Variants of a minibinder against DNA-3-methyladenine glycosylase II

The target is DNA-3-methyladenine glycosylase II: MSQQTVVNIPITDHDNFSFAECLVFLGRSEKECLHYVEGGVVQKMIVSNGQPVLVEISDDAASKALRVTVRSTGDRANDLNGSNRLKELKGPRGLKGLNDLSGANELSGSNDLNGSNRLKELKGPRGLQGLNDSNDSMSIDEVYIRRYISHWLHLDADLRSFYDFAAKDTVLASLAARYKGLRLIGIPDLFEALTWSITGQQITLGFAYTLRQRFIQAFGHHAVIDGKDHYVYPHPSVIAALEPASLISMQFSRSKADYIIRLAQSMTDGHLTAEQLENMDYQQAREHLISFRGIGNWSANYVLMKYHRHYQALPLEDAGLHNALKYQLQLSSKPSLADVKTYTQHWKEHAAYATFYLWRSLY

The starting minibinder is: MKLKEVQEFAKKKGFKIEGEGYMIKNDGDAQIIIYYDKDEDIFEVFLSKEEDGKPEYLGYEELNKEEIIKFLSKL

In silico complex, binder last:
Amino acid sequence: MSQQTVVNIPITDHDNFSFAECLVFLGRSEKECLHYVEGGVVQKMIVSNGQPVLVEISDDAASKALRVTVRSTGDRANDLNGSNRLKELKGPRGLKGLNDLSGANELSGSNDLNGSNRLKELKGPRGLQGLNDSNDSMSIDEVYIRRYISHWLHLDADLRSFYDFAAKDTVLASLAARYKGLRLIGIPDLFEALTWSITGQQITLGFAYTLRQRFIQAFGHHAVIDGKDHYVYPHPSVIAALEPASLISMQFSRSKADYIIRLAQSMTDGHLTAEQLENMDYQQAREHLISFRGIGNWSANYVLMKYHRHYQALPLEDAGLHNALKYQLQLSSKPSLADVKTYTQHWKEHAAYATFYLWRSLY
Amino acid sequence: MKLKEVQEFAKKKGFKIEGEGYMIKNDGDAQIIIYYDKDEDIFEVFLSKEEDGKPEYLGYEELNKEEIIKFLSKL
Repeated sequence: MSQQTVVNIPITDHDNFSFAECLVFLGRSEKECLHYVEGGVVQKMIVSNGQPVLVEISDDAASKALRVTVRSTGDRANDLNGSNRLKELKGPRGLKGLNDLSGANELSGSNDLNGSNRLKELKGPRGLQGLNDSNDSMSIDEVYIRRYISHWLHLDADLRSFYDFAAKDTVLASLAARYKGLRLIGIPDLFEALTWSITGQQITLGFAYTLRQRFIQAFGHHAVIDGKDHYVYPHPSVIAALEPASLISMQFSRSKADYIIRLAQSMTDGHLTAEQLENMDYQQAREHLISFRGIGNWSANYVLMKYHRHYQALPLEDAGLHNALKYQLQLSSKPSLADVKTYTQHWKEHAAYATFYLWRSLY
Repeated sequence: MKLKEVQEFAKKKGFKIEGEGYMIKNDGDAQIIIYYDKDEDIFEVFLSKEEDGKPEYLGYEELNKEEIIKFLSKL
């Protein structure tokens, strides 16, 4: 029998927290492979200090907290480089038909990437300070897991200011009432947030999830636990070493493949780190992110919304936002970008939550 | 040539438009995907055969606007 640890994670502003709304969001795609939603419980494999663990999250309303059961998977961190799954893909050599059509435009990445990446790069809003303030008798796994889940489900949010604002807004008032307790579900891994924003560009959400599933299953750490497949999102050092053909074979465009690999290289060599972004204000962080190829205003704001927790982040170009506004405002046609700007400019520090509630109205 | 014109021609050849820059045609087990890369202003054509819900790639080609129209006209 594997050992289990139970961790209770307090929820700020618990009167404005709905675990049911978390489950709806987390279960919205059949192609999700980083977590499972079953029977009111969320299961996710997380890597903490090089050790994969399975967390099982349930509601503990009586304690105004989440109950988290943590157990070891029995796997070791060396499997996190995904070496066995890379063999299954057979790499570029296994894509013989691909070479027959291409003019052999093989810009082989001659990147001498040094793997200095650490699995503890996750730096949620309370990451470093909370960790150092903890009792030394608490395991590092528990502190990291608390911060990961608190960031992921935004457990330290206070929604009262947003609800006071939303109650006075014609569009948001009904959404706030209908989806009361919905928290902005984030992405506690910067590489995951950045690469997801690239993957989803210019395609349907359904196809984006297909590509994401292929990416995770090909390069992510994998374990089978209780007959279920569990994955961790691929590490930047693994992706930095790829040739573009490894992603093109999964139907990523050449540009997306190049952007993702170059981004992974920038993170591995220290040109882009979570720590750098945490020391920047919203405008500085947005400009820094946009300086990377493949990251425009939409992608930068998505990451600032989902990873950095900048409340004013507004992915103005987002098609879901435009569709939700069309529906809520009963518009005869999809609004122009200028119109969307007019409808949203008063949101200010409420922009991220307003956007997320509008997204909720579509699923 | 504009992306919209390519998309309309692709629809006449049996492609389903699956986003601003993504078009797919299935013909039995065979699959053709066309992805427009607006940054490079090229069309990427993926030829595959689906087996057990997973693509087996048969080919890949990068085509400019004139070449993609010529490709579509042969379908």

All structures and binding effects here are computed rather than measured, so they may be mistaken.

Q: What does Y57S, on the binder's fifth strand, do?

A: It is predicted to be helpful and is kept. The tyrosine lies against target S249 and Q251 and hydrogen bonds to their backbone, whereas serine makes no lasting contact. The binder shifts, and its E20 settles against target Q202. The smaller side chain may allow a better fit, though the contacts alone do not explain the gain.

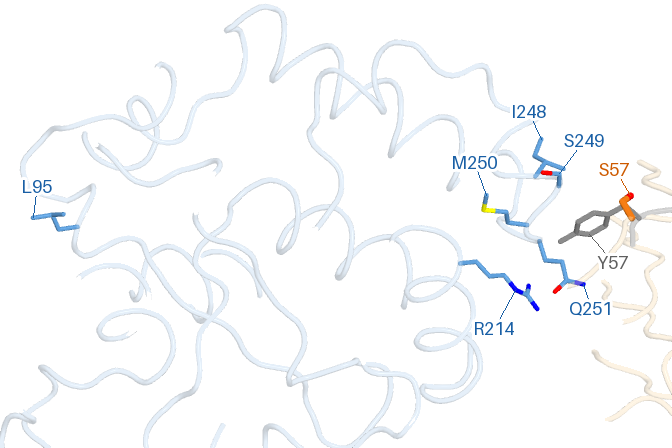
Y57S, with the old side chain gray, the new one orange and target residues, including S249 and Q251, blue. Each close-up shows one of several predicted models, with close polar atoms joined by dashes; the description keeps to bonds found in a majority of the models.

Q: How does E44N+Y60W, on the fourth and fifth strands, compare with the best design so far?

A: It ranks far lower and is dropped. Binder E44 rests on target S253 and R254 and hydrogen bonds to the R254 backbone, while binder Y60 meets target I248. The variant cannot be placed reliably. Asparagine may be too short or tryptophan too bulky, but their effects cannot be separated.

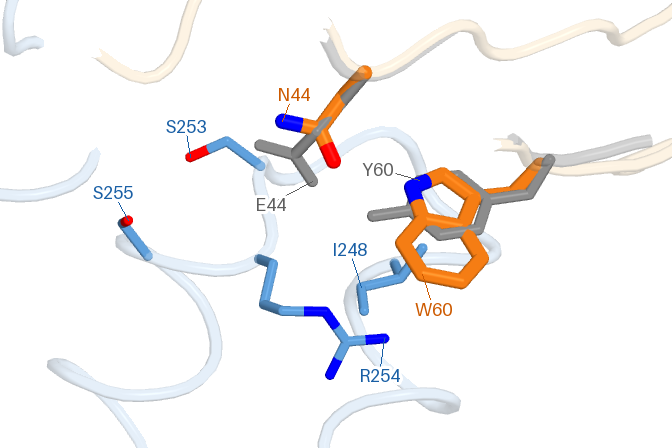
E44N+Y60W overlaid on the earlier pose, with target I248, S253 and R254.

Q: What follows from I33L, on the third strand?

A: Predicted binding is greatly improved, and leucine is carried forward. Both side chains touch target F207 and Q251, so the benefit probably comes from shape: leucine branches farther from the backbone and may fit the aromatic ring better. Target T204 also gains a hydrogen bond with binder Y22 and loses its backbone bond with binder E18.

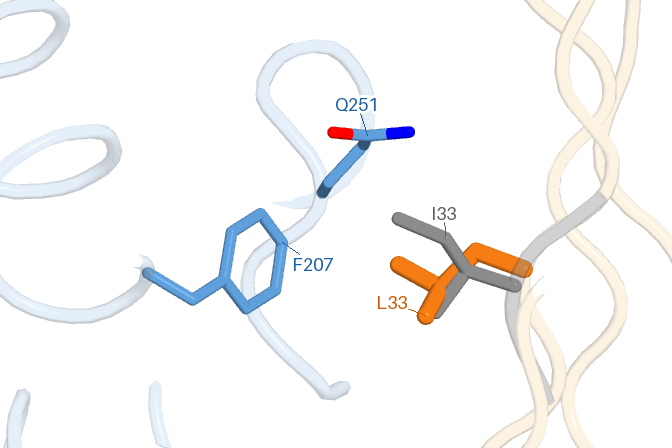
I33L beside target F207 and Q251.

Q: How does F46Y, on the fourth strand, fare?

A: The modelled interaction gets much weaker, so phenylalanine stays. Its ring sits against target I248 and Q251, and with tyrosine no dependable arrangement emerges. The only addition is a hydroxyl, which suggests that this spot lacks either room or a partner for a polar group.

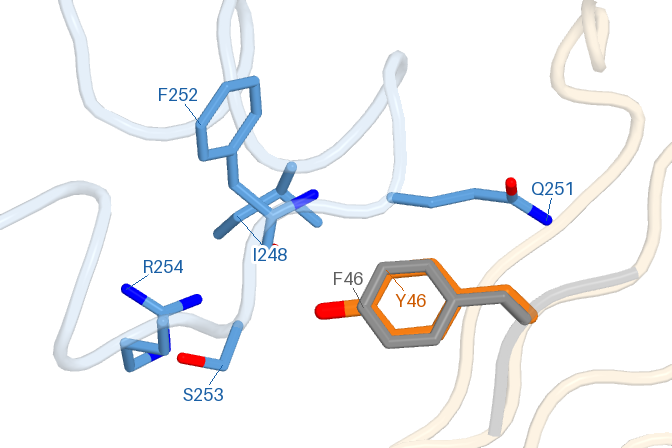
F46Y overlaid on the earlier pose, with target I248, Q251 and F252.

Q: What is the effect of G19D, on the first strand?

A: Predicted binding is essentially unchanged, and the change is not kept. Glycine only grazes target Q202, I203 and T204, and aspartate finds no stable partner, although binder E20 gains contact with I203 and T204. The charge seems to be tolerated without contributing.

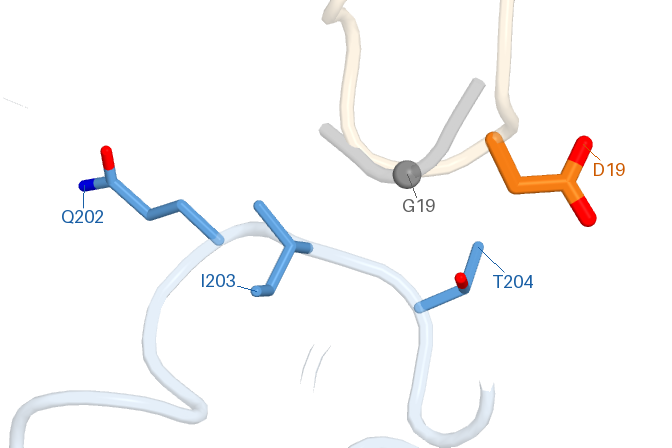
G19D near target Q202, I203 and T204.

Q: Where does Q31M+F46L, on the third and fourth strands, rank?

A: Far lower, and neither change is retained. Binder Q31 hydrogen bonds to target Q251, which methionine merely brushes. Leucine at 46 still reaches Q251 but loses target I248. As the binder moves, its Y22 loses the bond to target T204 and its Y35 trades target F207 for F252. Either change could be responsible.

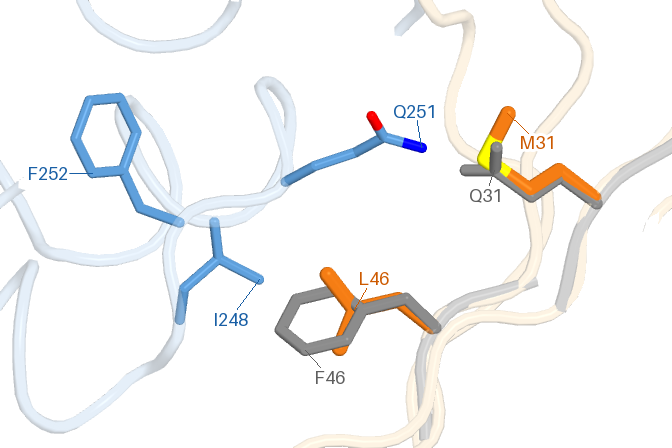
Q31M+F46L with target I248, Q251 and F252, the old binder overlaid on the new pose.

Q: What happens with F46Y+P55A, on the fourth and fifth strands?

A: Predicted binding is sharply reduced, and the pair is set aside. Binder F46 normally meets target I248 and Q251, and binder P55 meets target R214, but the variant's placement is too uncertain to read. F46Y alone causes a large drop, so this step says little about alanine.

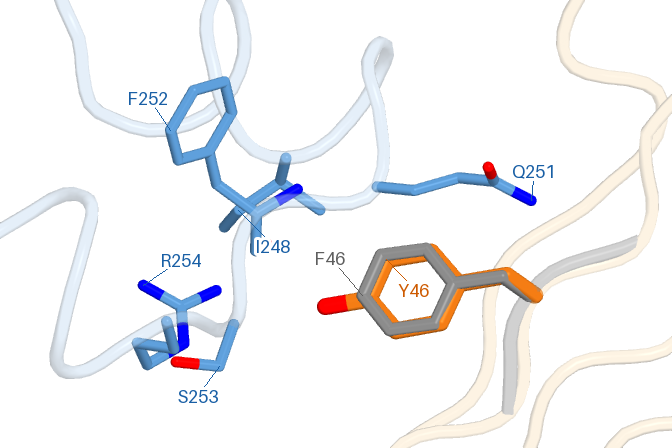
F46Y from this pair, overlaid on the earlier pose near target I248 and Q251.

Q: What does Y22V+L33I, on the second and third strands, do?

A: It is predicted to be very harmful and is discarded. Binder Y22 covers target I203, T204 and F207 and hydrogen bonds to T204, while the smaller valine reaches only I203. Isoleucine at 33 still touches target F207 and Q251, but it undoes a large earlier gain, so valine's share of the loss is unknown.

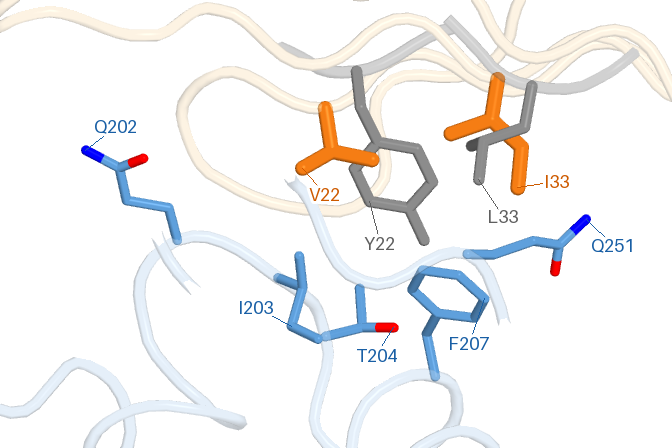
Y22V+L33I with target I203, T204, F207 and Q251.

Q: How does Y35S+P55W, on the third and fifth strands, compare?

A: It ranks lower, leaving the best design so far in place. Binder Y35 contacts target F207, Q251 and S253 and hydrogen bonds to the Q251 backbone, all of which serine gives up. Tryptophan at 55 keeps proline's contact with target R214 and adds Q251. The binder repositions, and its Y22 loses the bond to target T204. Removing the tyrosine plausibly outweighs anything tryptophan offers, though neither change is tested alone.

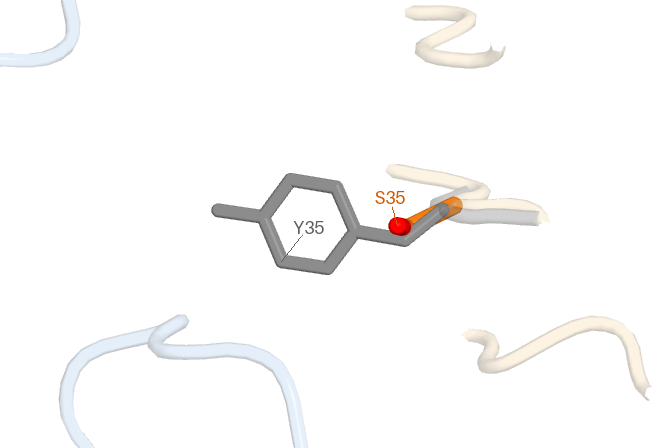
Y35S, with the old binder overlaid on the new pose and no target residue near enough to draw.

Q: And Y35I, on the third strand?

A: The modelled interaction gets far weaker, so tyrosine remains. Isoleucine only skims target Q251 and S253 and cannot replace the hydrogen bond. In the shifted complex, binder D37, D39 and E40 gain contacts with target S255, Y259 and R254, respectively, while binder Y22 and S48 lose their bonds to target T204 and Q251. Position 35 appears to need tyrosine's reach and polar tip.

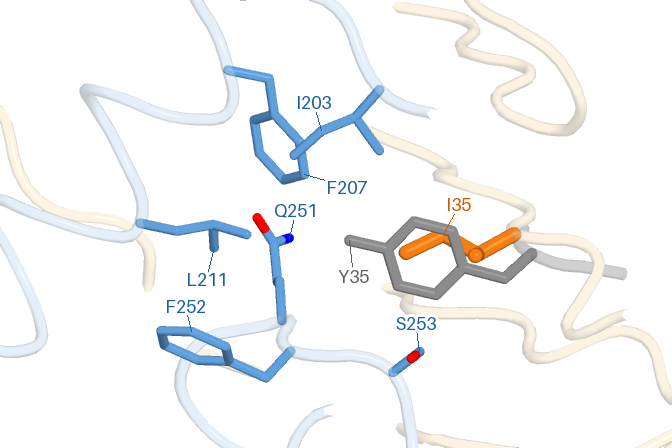
Y35I with target F207, Q251 and S253.

Q: What comes of L33Q, also on the third strand?

A: It ranks much lower and is not adopted. Leucine nestles against target F207 and Q251, whereas the glutamine variant has no trustworthy placement. A polar amide is probably a poor neighbour for the F207 ring.

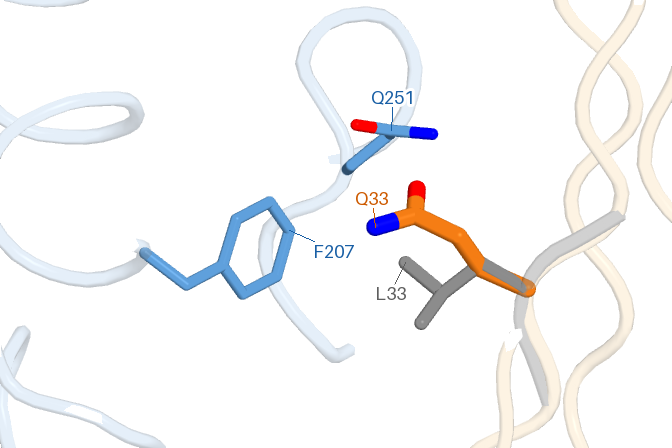
L33Q overlaid on the earlier pose, with target F207 and Q251.

Q: How does E44L+S48A, both on the fourth strand, turn out?

A: Predicted binding is greatly reduced, and both changes are dropped. Binder E44 hydrogen bonds to the backbone of target R254, and binder S48 to target Q251. Neither new side chain can form such a bond, which may explain the loss, but the variant cannot be positioned with confidence and neither change is isolated.

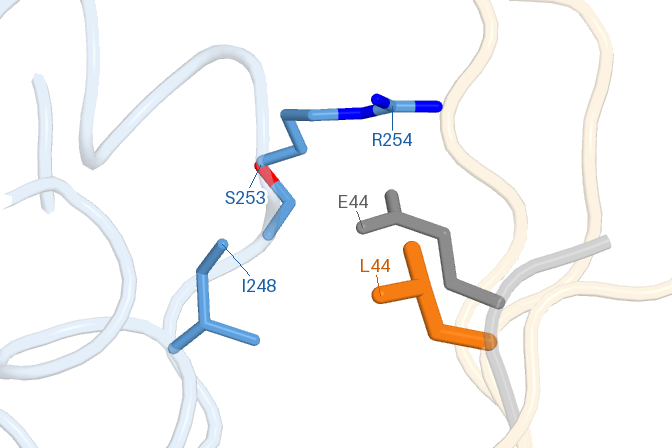
E44L near target I248, S253 and R254.

Q: What does L33K do on the third strand?

A: It is predicted to be strongly harmful, so leucine stays. Lysine still touches target F207 and Q251 and adds a hydrogen bond to Q251, but it brings a positive charge near target R214. The binder moves, and its Y35, D37 and D39 form new hydrogen bonds, while its Y22 and Q31 lose theirs and Y35 leaves target F207. Repulsion may contribute, although neutral glutamine also fares badly, suggesting a broader preference for a nonpolar side chain.

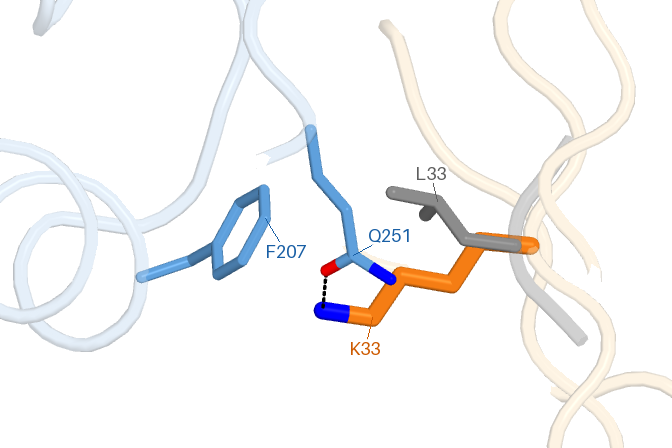
L33K beside target F207 and Q251.

Q: What is the result of G19S+P55Y, on the first and fifth strands?

A: The modelled interaction gets stronger, and both changes are kept. Where glycine hardly meets the target, serine hydrogen bonds to the backbone of target Q202. Tyrosine retains proline's contact with target R214, extends across S249, M250 and Q251, and hydrogen bonds to the S249 backbone. The binder shifts, and its Y35 no longer rests against Q251, though their hydrogen bond persists. Either new residue, or both, may supply the gain.

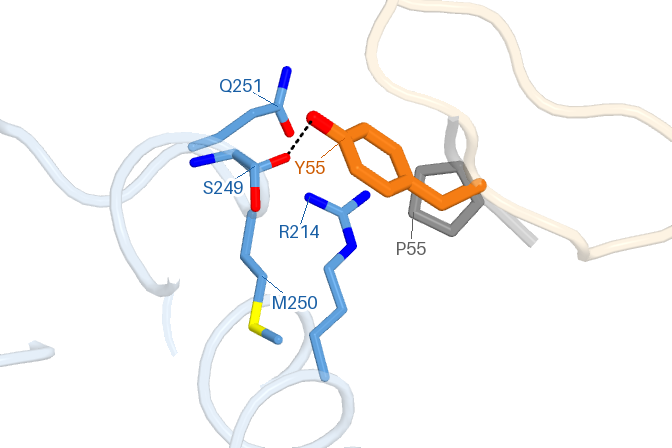
P55Y with target R214, S249, M250 and Q251.

The best design overall carries G19S+I33L+P55Y+Y57S and ranks far higher than the start, with a confidently predicted interface: MKLKEVQEFAKKKGFKIESEGYMIKNDGDAQILIYYDKDEDIFEVFLSKEEDGKYESLGYEELNKEEIIKFLSKL

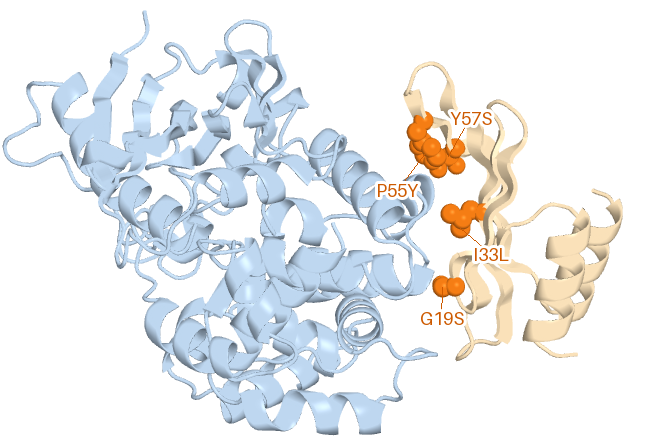
The whole final complex, with the target pale blue, the binder pale orange and side chains that differ from the start as orange spheres.

Against this target, the predictions favor a sheet that surrounds target Q251 and covers the nonpolar residues nearby. The clearest preferences are binder leucine at 33 against target F207, phenylalanine at 46 against target I248, and tyrosine at 35 reaching the Q251 backbone. They disfavor isoleucine, glutamine or lysine at 33, an added hydroxyl at 46, and isoleucine at 35.

Paired changes give less direct support for an aromatic residue at binder 22 over target I203 and F207, and for hydrogen bonding side chains at 31 and 48 toward target Q251 and at 44 toward the backbone of target R254. Nonpolar replacements for those polar residues look risky. Binder Y60 on target I248 and the untested salt bridge from binder E62 to target R254 complete that side. The predictions also favor a small serine over tyrosine at 57, and serine at 19 together with tyrosine at 55, each offering a hydroxyl to the target's backbone.